# Mutating a minibinder against a thioesterase domain protein

The target was a thioesterase domain-containing protein from Alphaproteobacteria, possibly just one domain of it. The binding site lay on a set of beta strands and their neighbouring loops.

Target sequence: MPYSDEGFIGLVGPFWQRPDGDSFRYAFMAEDKHHNRRGVVQGGMLMTFADRSLGMTCWYANGRQPQATVQLDVHFVDAVQIGEFVQAKCRVVRRTRSLVFMAADLVVGTRVVATAQGVWKTVKPKA

Starting minibinder, 64 residues: MKKLKKLRKKLIKLAKSKIKKTKNSPSQKEIILEYAQWHIDQFIERLKNGKVKESDAEKVEKSL

At the start, the binder met the target mainly through its second helix. Binder Y35 lay across the strands, and binder W38 rested beside it, against target Q17, R18, P19 and F24. A script chose the mutations, and each design was made from the running best and compared with it. All structures and changes in binding described here were predicted, not measured.

1. K2L replaced a lysine in the binder's first helix that had no lasting contact with the target. Predicted affinity stayed about the same. The leucine found no partner either, and the starting design remained the running best.

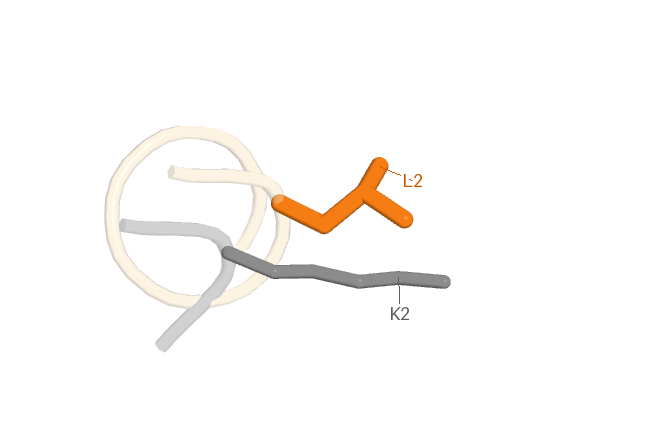
Binder mutation K2L, with the old side chain gray and the new one orange; target residues, blue in the close-ups, are too distant to appear here. Dashes in these pictures mark polar contacts in a single prediction; a bond that most other predictions lack is treated as absent in the text.

2. K6R exchanged one positive side chain for another at a second position in that helix that lay clear of the target. The design came out level in the prediction and was not kept. The arginine also stayed out of the interface.

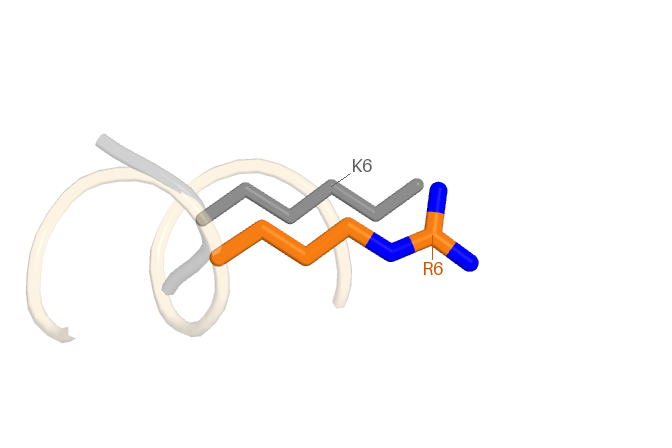
Binder mutation K6R, with no target residue near enough to draw.

3. I32K, E34R and Y35A changed the second helix. I32 had leaned on target F85, and E34 had formed a salt bridge with target R18. Y35 had touched target W16, Q17, R18, R25, Y26, A27, F85 and Q87, with a hydrogen bond to the last. Predicted affinity decreased sharply, and the binder could not be placed reliably. Losing the ring, putting a charge beside F85 and facing R18 with another arginine could each have contributed.

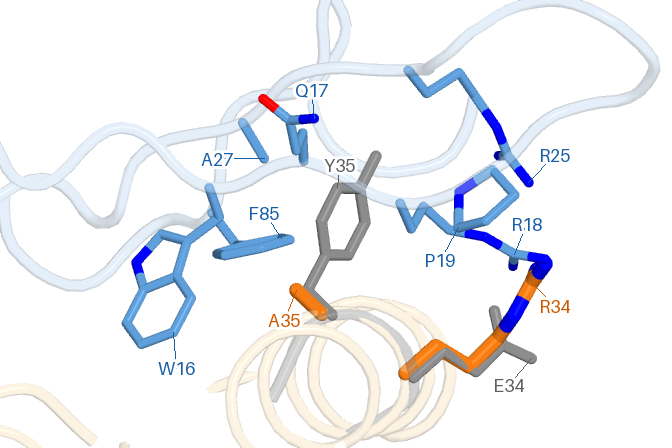
Y35A and E34R laid onto the earlier pose, near target W16, R18 and F85.

4. L64A shortened the binder's last residue, which had only grazed target W16. Predicted binding was essentially unchanged, and the leucine stayed. The alanine made no steady contact, suggesting that the original touch had been worth little.

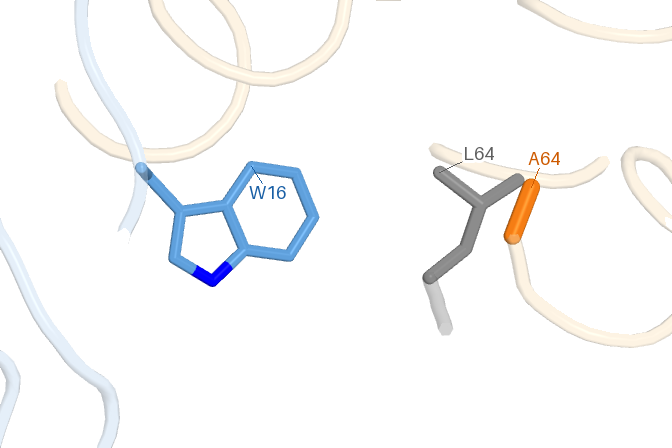
L64A beside target W16.

5. N24R, I31W and E34A came together. N24, in a binder loop, had hydrogen-bonded to the backbone of target G83, I31 had brushed target F85 and Q87, and E34 had paired with target R18. The design came out far behind in the prediction, with no dependable binding position. The bulkier side chains or the missing salt bridge may have been responsible, but their effects could not be separated.

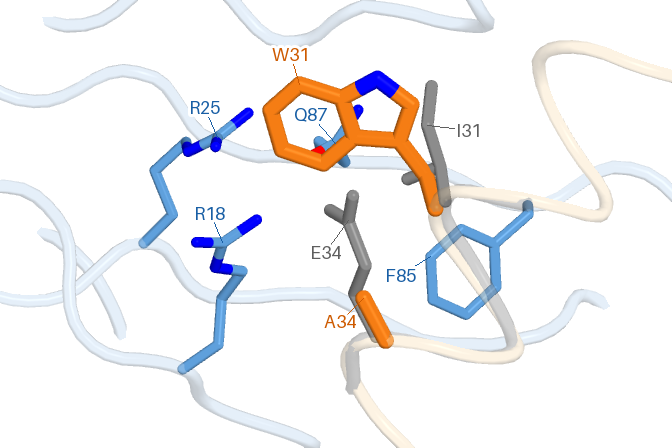
I31W and E34A laid onto the earlier pose, with target R18, R25, F85 and Q87.

6. W38D put aspartate in place of the second-helix tryptophan that had covered target Q17, R18, P19 and F24. This was predicted to impair binding severely, and the binder's placement became uncertain. Even with the positive R18 nearby, a small acid was apparently no substitute for a broad ring against proline and phenylalanine.

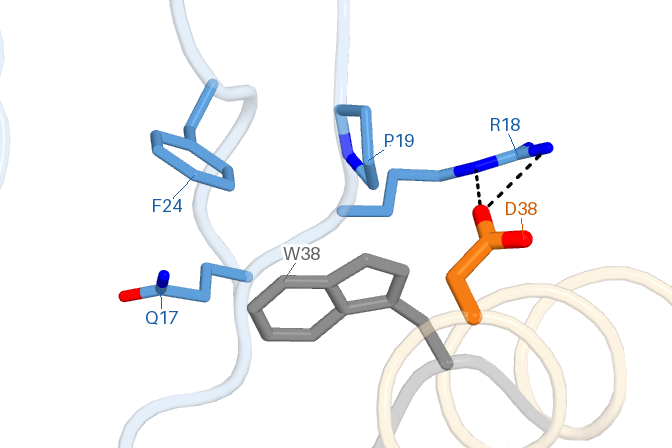
W38D with target Q17, R18, P19 and F24.

7. E34Q, Y35M and W38D altered the binder's salt-bridge partner for target R18 and both rings that lay on the strands. Predicted affinity decreased steeply, and no trustworthy arrangement of the complex emerged. W38D had done comparable damage alone, so this said little about the other two mutations.

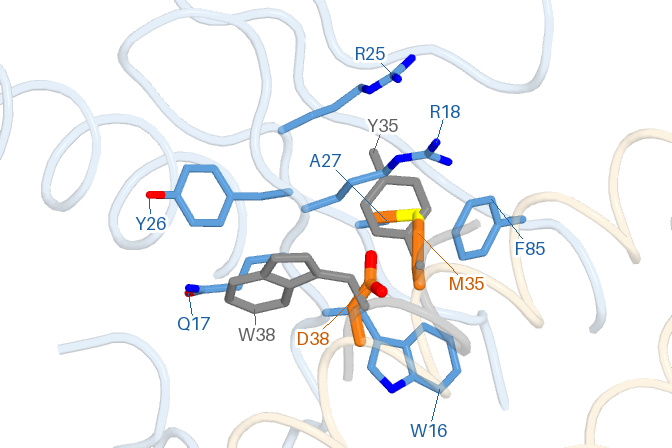
Y35M and W38D near target W16, R18, Y26 and F85.

8. Y35Q changed only the tyrosine that spanned the strands and hydrogen-bonded to target Q87. The design came out behind in the prediction, and its position on the target was unclear. Glutamine can form hydrogen bonds too, but it probably could not replace the ring's flat packing surface.

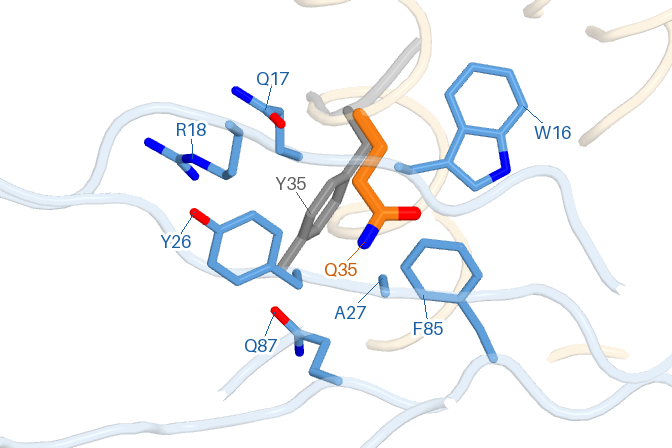
Y35Q laid onto the earlier pose, near target W16, R18, F85 and Q87.

9. Q28R lengthened a second-helix residue that had skimmed target F85, V108 and G109. It made little difference to predicted affinity and was not kept. The arginine still only skimmed V108 and G109. Elsewhere, binder W38 reached target M1, binder F43 and R46 reached target Y3, and binder E34 lost its packing against target R18, with no evident net benefit.

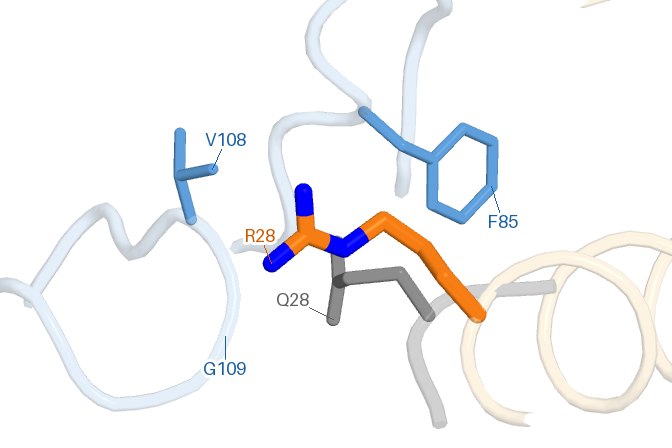
Q28R with target F85, V108 and G109.

10. I31P put proline into the second helix, where isoleucine had lightly touched target F85 and Q87. The prediction was about even, so the starting design was still the running best. The proline kept those faint contacts, while binder F43, R46 and V60 engaged target Y3. Proline often disrupts helices, but it may have been tolerated because it sat early in this one.

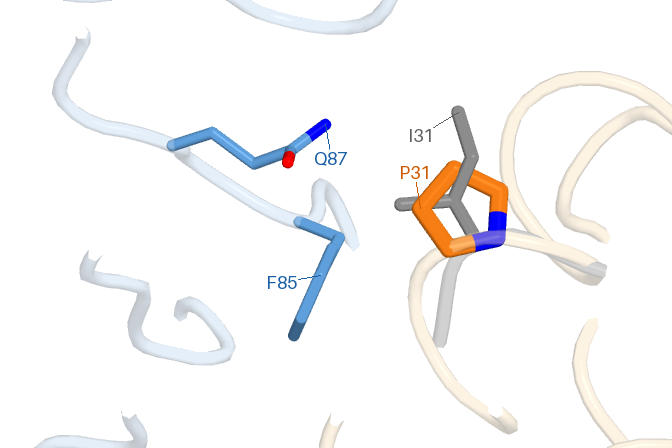
I31P with target F85 and Q87.

11. N24Q, W38Y and H39A changed the loop residue bonded to target G83, the ring over target P19 and F24, and a histidine resting on target W16. Predicted affinity increased, and this became the running best. Q24 kept the backbone hydrogen bond, Y38 kept the tryptophan's partners and added target M1, and A39 still met W16. Tyrosine seemed to preserve the aromatic surface that aspartate had lacked, and alanine may have fitted more easily against W16, but no single mutation could be credited.

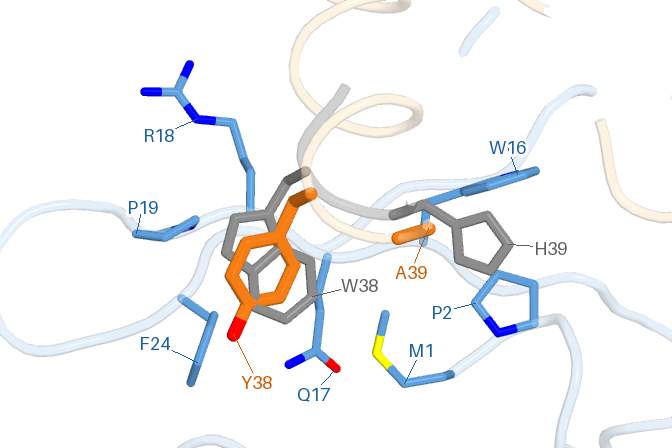
W38Y and H39A near target M1, W16, P19 and F24.

12. S63I replaced a serine in the binder's third helix that sat against target P2. The design came out ahead in the prediction, and the mutation was carried forward. The isoleucine reached target Y3 and W16 as well as P2, and binder A39 also gained contact with P2. A larger, nonpolar side chain probably suited this patch of rings better than a small, polar one.

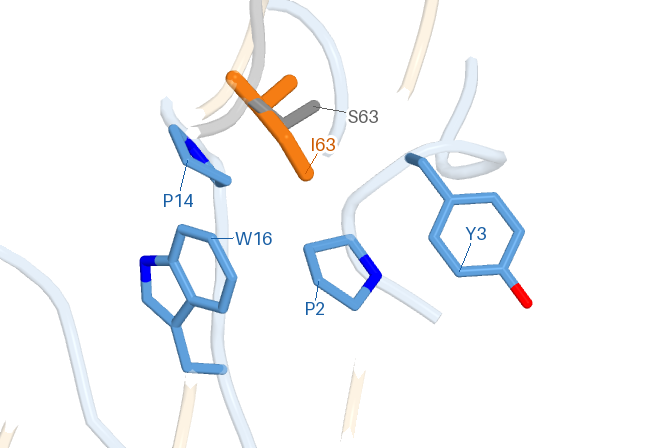
S63I with target P2, Y3, P14 and W16.

13. Q28S, A39R and V60W were combined. Q28 had grazed target F85 and G109, A39 had nestled against target P2 and W16, and V60, in the third helix, had touched target Y3. The set was predicted to impair binding greatly. R39 contacted target P14 and W16, but S28 and W60 had no stable partners, and binder I63 lost Y3 and W16. The larger residues may have pushed the third helix off that patch.

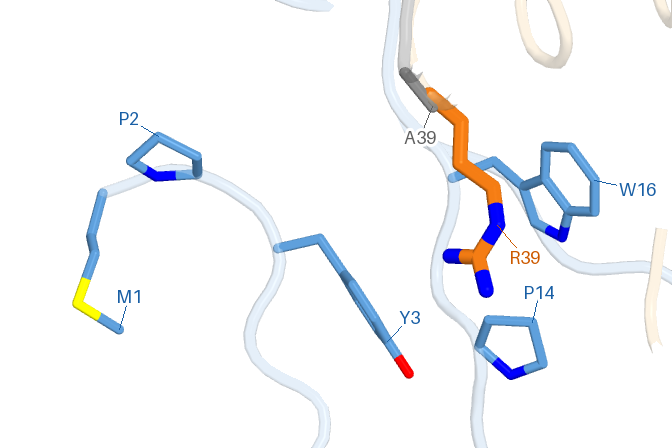
A39R near target P2, Y3, P14 and W16.

14. I32Q, E34Y and A39K replaced the binder's contacts with target F85, with R18, and with P2 and W16, respectively. A large decrease in predicted affinity followed, and the binder had no convincing placement. Plausible causes included a polar group beside F85, the loss of the salt bridge and a long, charged side chain in alanine's place.

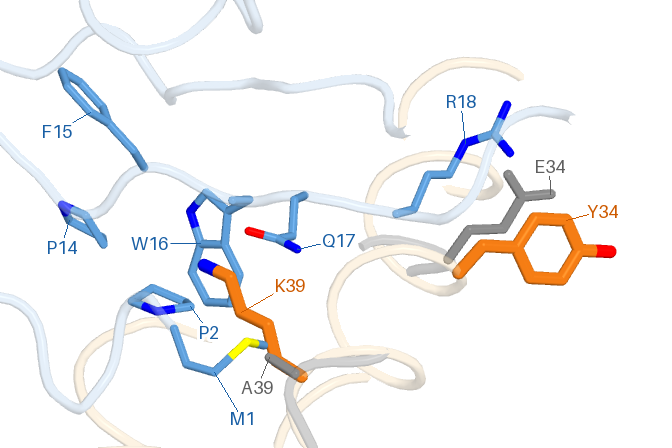
E34Y and A39K laid onto the earlier pose, near target P2, W16 and R18.

15. A36K extended a second-helix alanine that had only just reached target W16. It was predicted to improve binding and joined the running best. The lysine lay firmly against W16. Its long hydrocarbon stem can cover a tryptophan ring, and its charge can interact favorably with the ring's face, so either might explain the gain.

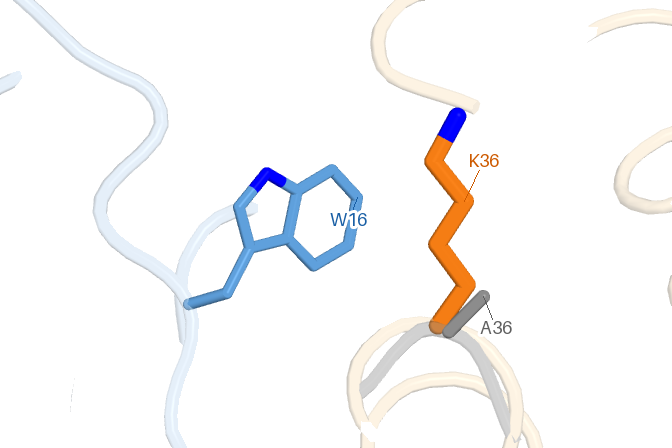
A36K beside target W16.

16. Y35L put leucine in place of the tyrosine lying across the strands. Predicted affinity decreased greatly. The leucine retained target W16, Q17, R18 and F85 but lost R25, Y26, A27 and Q87, including the hydrogen bond. Binder Y38 also lost target M1, while binder Q24 picked up target M29. Being hydrophobic was apparently not enough without tyrosine's reach, shape and hydroxyl.

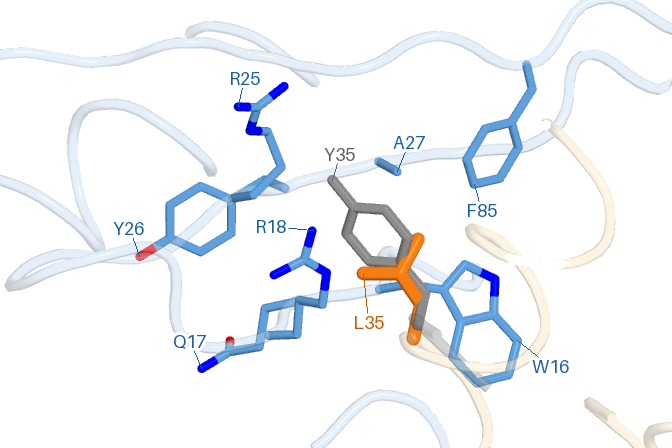
Y35L near target W16, R18, R25 and F85.

17. K59L changed a third-helix lysine that had made only glancing contact with target Y3. The design came out far behind in the prediction. The leucine met target W16, and binder I31 and E34 gained packing against target F85 and R18, respectively. However, binder Y38 and Q42 lost target M1, and binder F43 lost Y3. The binder may have shifted, giving up its hold on the target's N-terminus for less useful contacts.

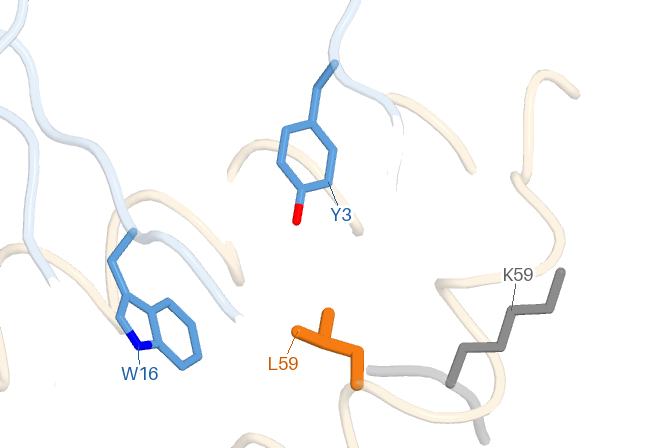
K59L with target Y3 and W16.

18. I31L, F43L and I63K came next. I31 had brushed target F85 and Q87, F43 had rested on target Y3, and I63 by now touched target P2, Y3, P14 and W16. Predicted affinity decreased. L31 made fuller contact with its partners, but L43 left the interface and K63 kept only P14 and W16. Binder Y38 and Q42 also lost target M1, and binder V60 lost Y3. A looser hold on the N-terminus was again a likely cause, though no one mutation could be blamed.

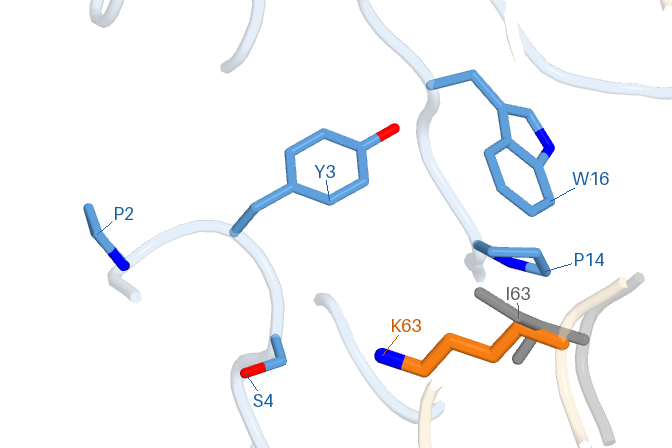
I63K near target P2, Y3, P14 and W16.

19. Y35A, this time alone, removed the ring that spanned the strands and its hydrogen bond to target Q87. It was predicted to impair binding severely. The alanine touched only target W16, presumably leaving bare most of the surface that tyrosine had covered.

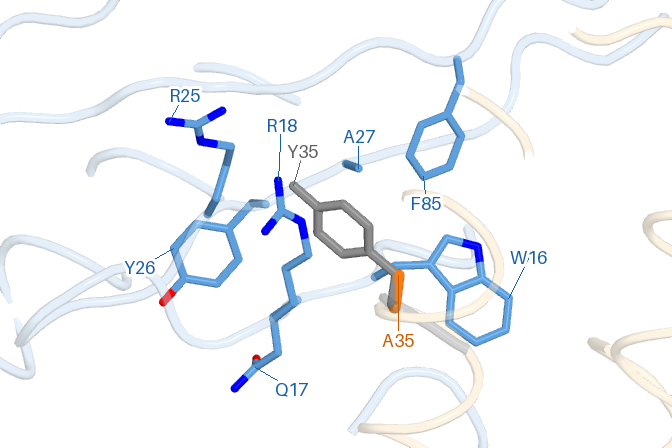
Y35A near target W16, R18, Y26 and F85.

The best overall was design 15, carrying N24Q, A36K, W38Y, H39A and S63I. It came out far ahead of the starting design in the prediction, and its interface was modelled with confidence.

Final sequence: MKKLKKLRKKLIKLAKSKIKKTKQSPSQKEIILEYKQYAIDQFIERLKNGKVKESDAEKVEKIL

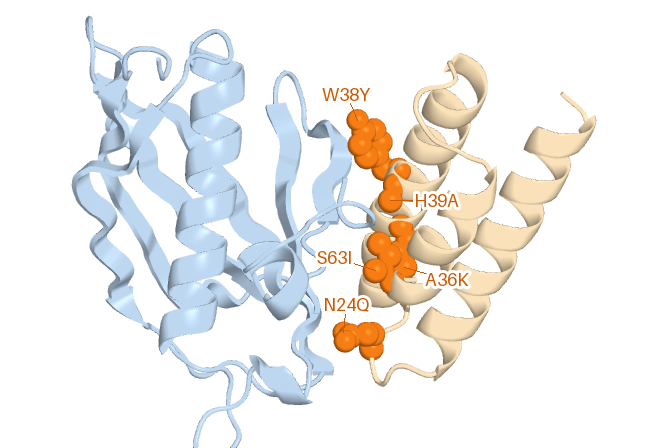
The whole final complex, with the target pale blue, the binder pale orange and the side chains that differ from the start as orange spheres.

Against this target, the predictions favored aromatic residues at binder positions 35 and 38. Tyrosine at 35 spanned the strands and hydrogen-bonded to target Q87, and glutamine, leucine and alanine all fell short there. Position 38 accepted tryptophan or tyrosine, but not aspartate. Around them, the best design had a hydrogen bond from position 24 to target G83, a nonpolar residue at 32 against target F85 and an acid at 34 opposite target R18, although none of these was tested alone.

The predictions also favored covering target W16 and the N-terminal loop, with lysine at binder position 36 and a nonpolar isoleucine at 63, alongside binder A39, Q42, F43 and V60. Long, positive residues at 39 appeared only in designs that fell far behind, always with other mutations, and single changes at 2, 6, 28, 31 and 64 made little difference. The main things to avoid, as predicted, were removing either central ring and trading away contact with target M1 and Y3, as leucine at binder position 59 did.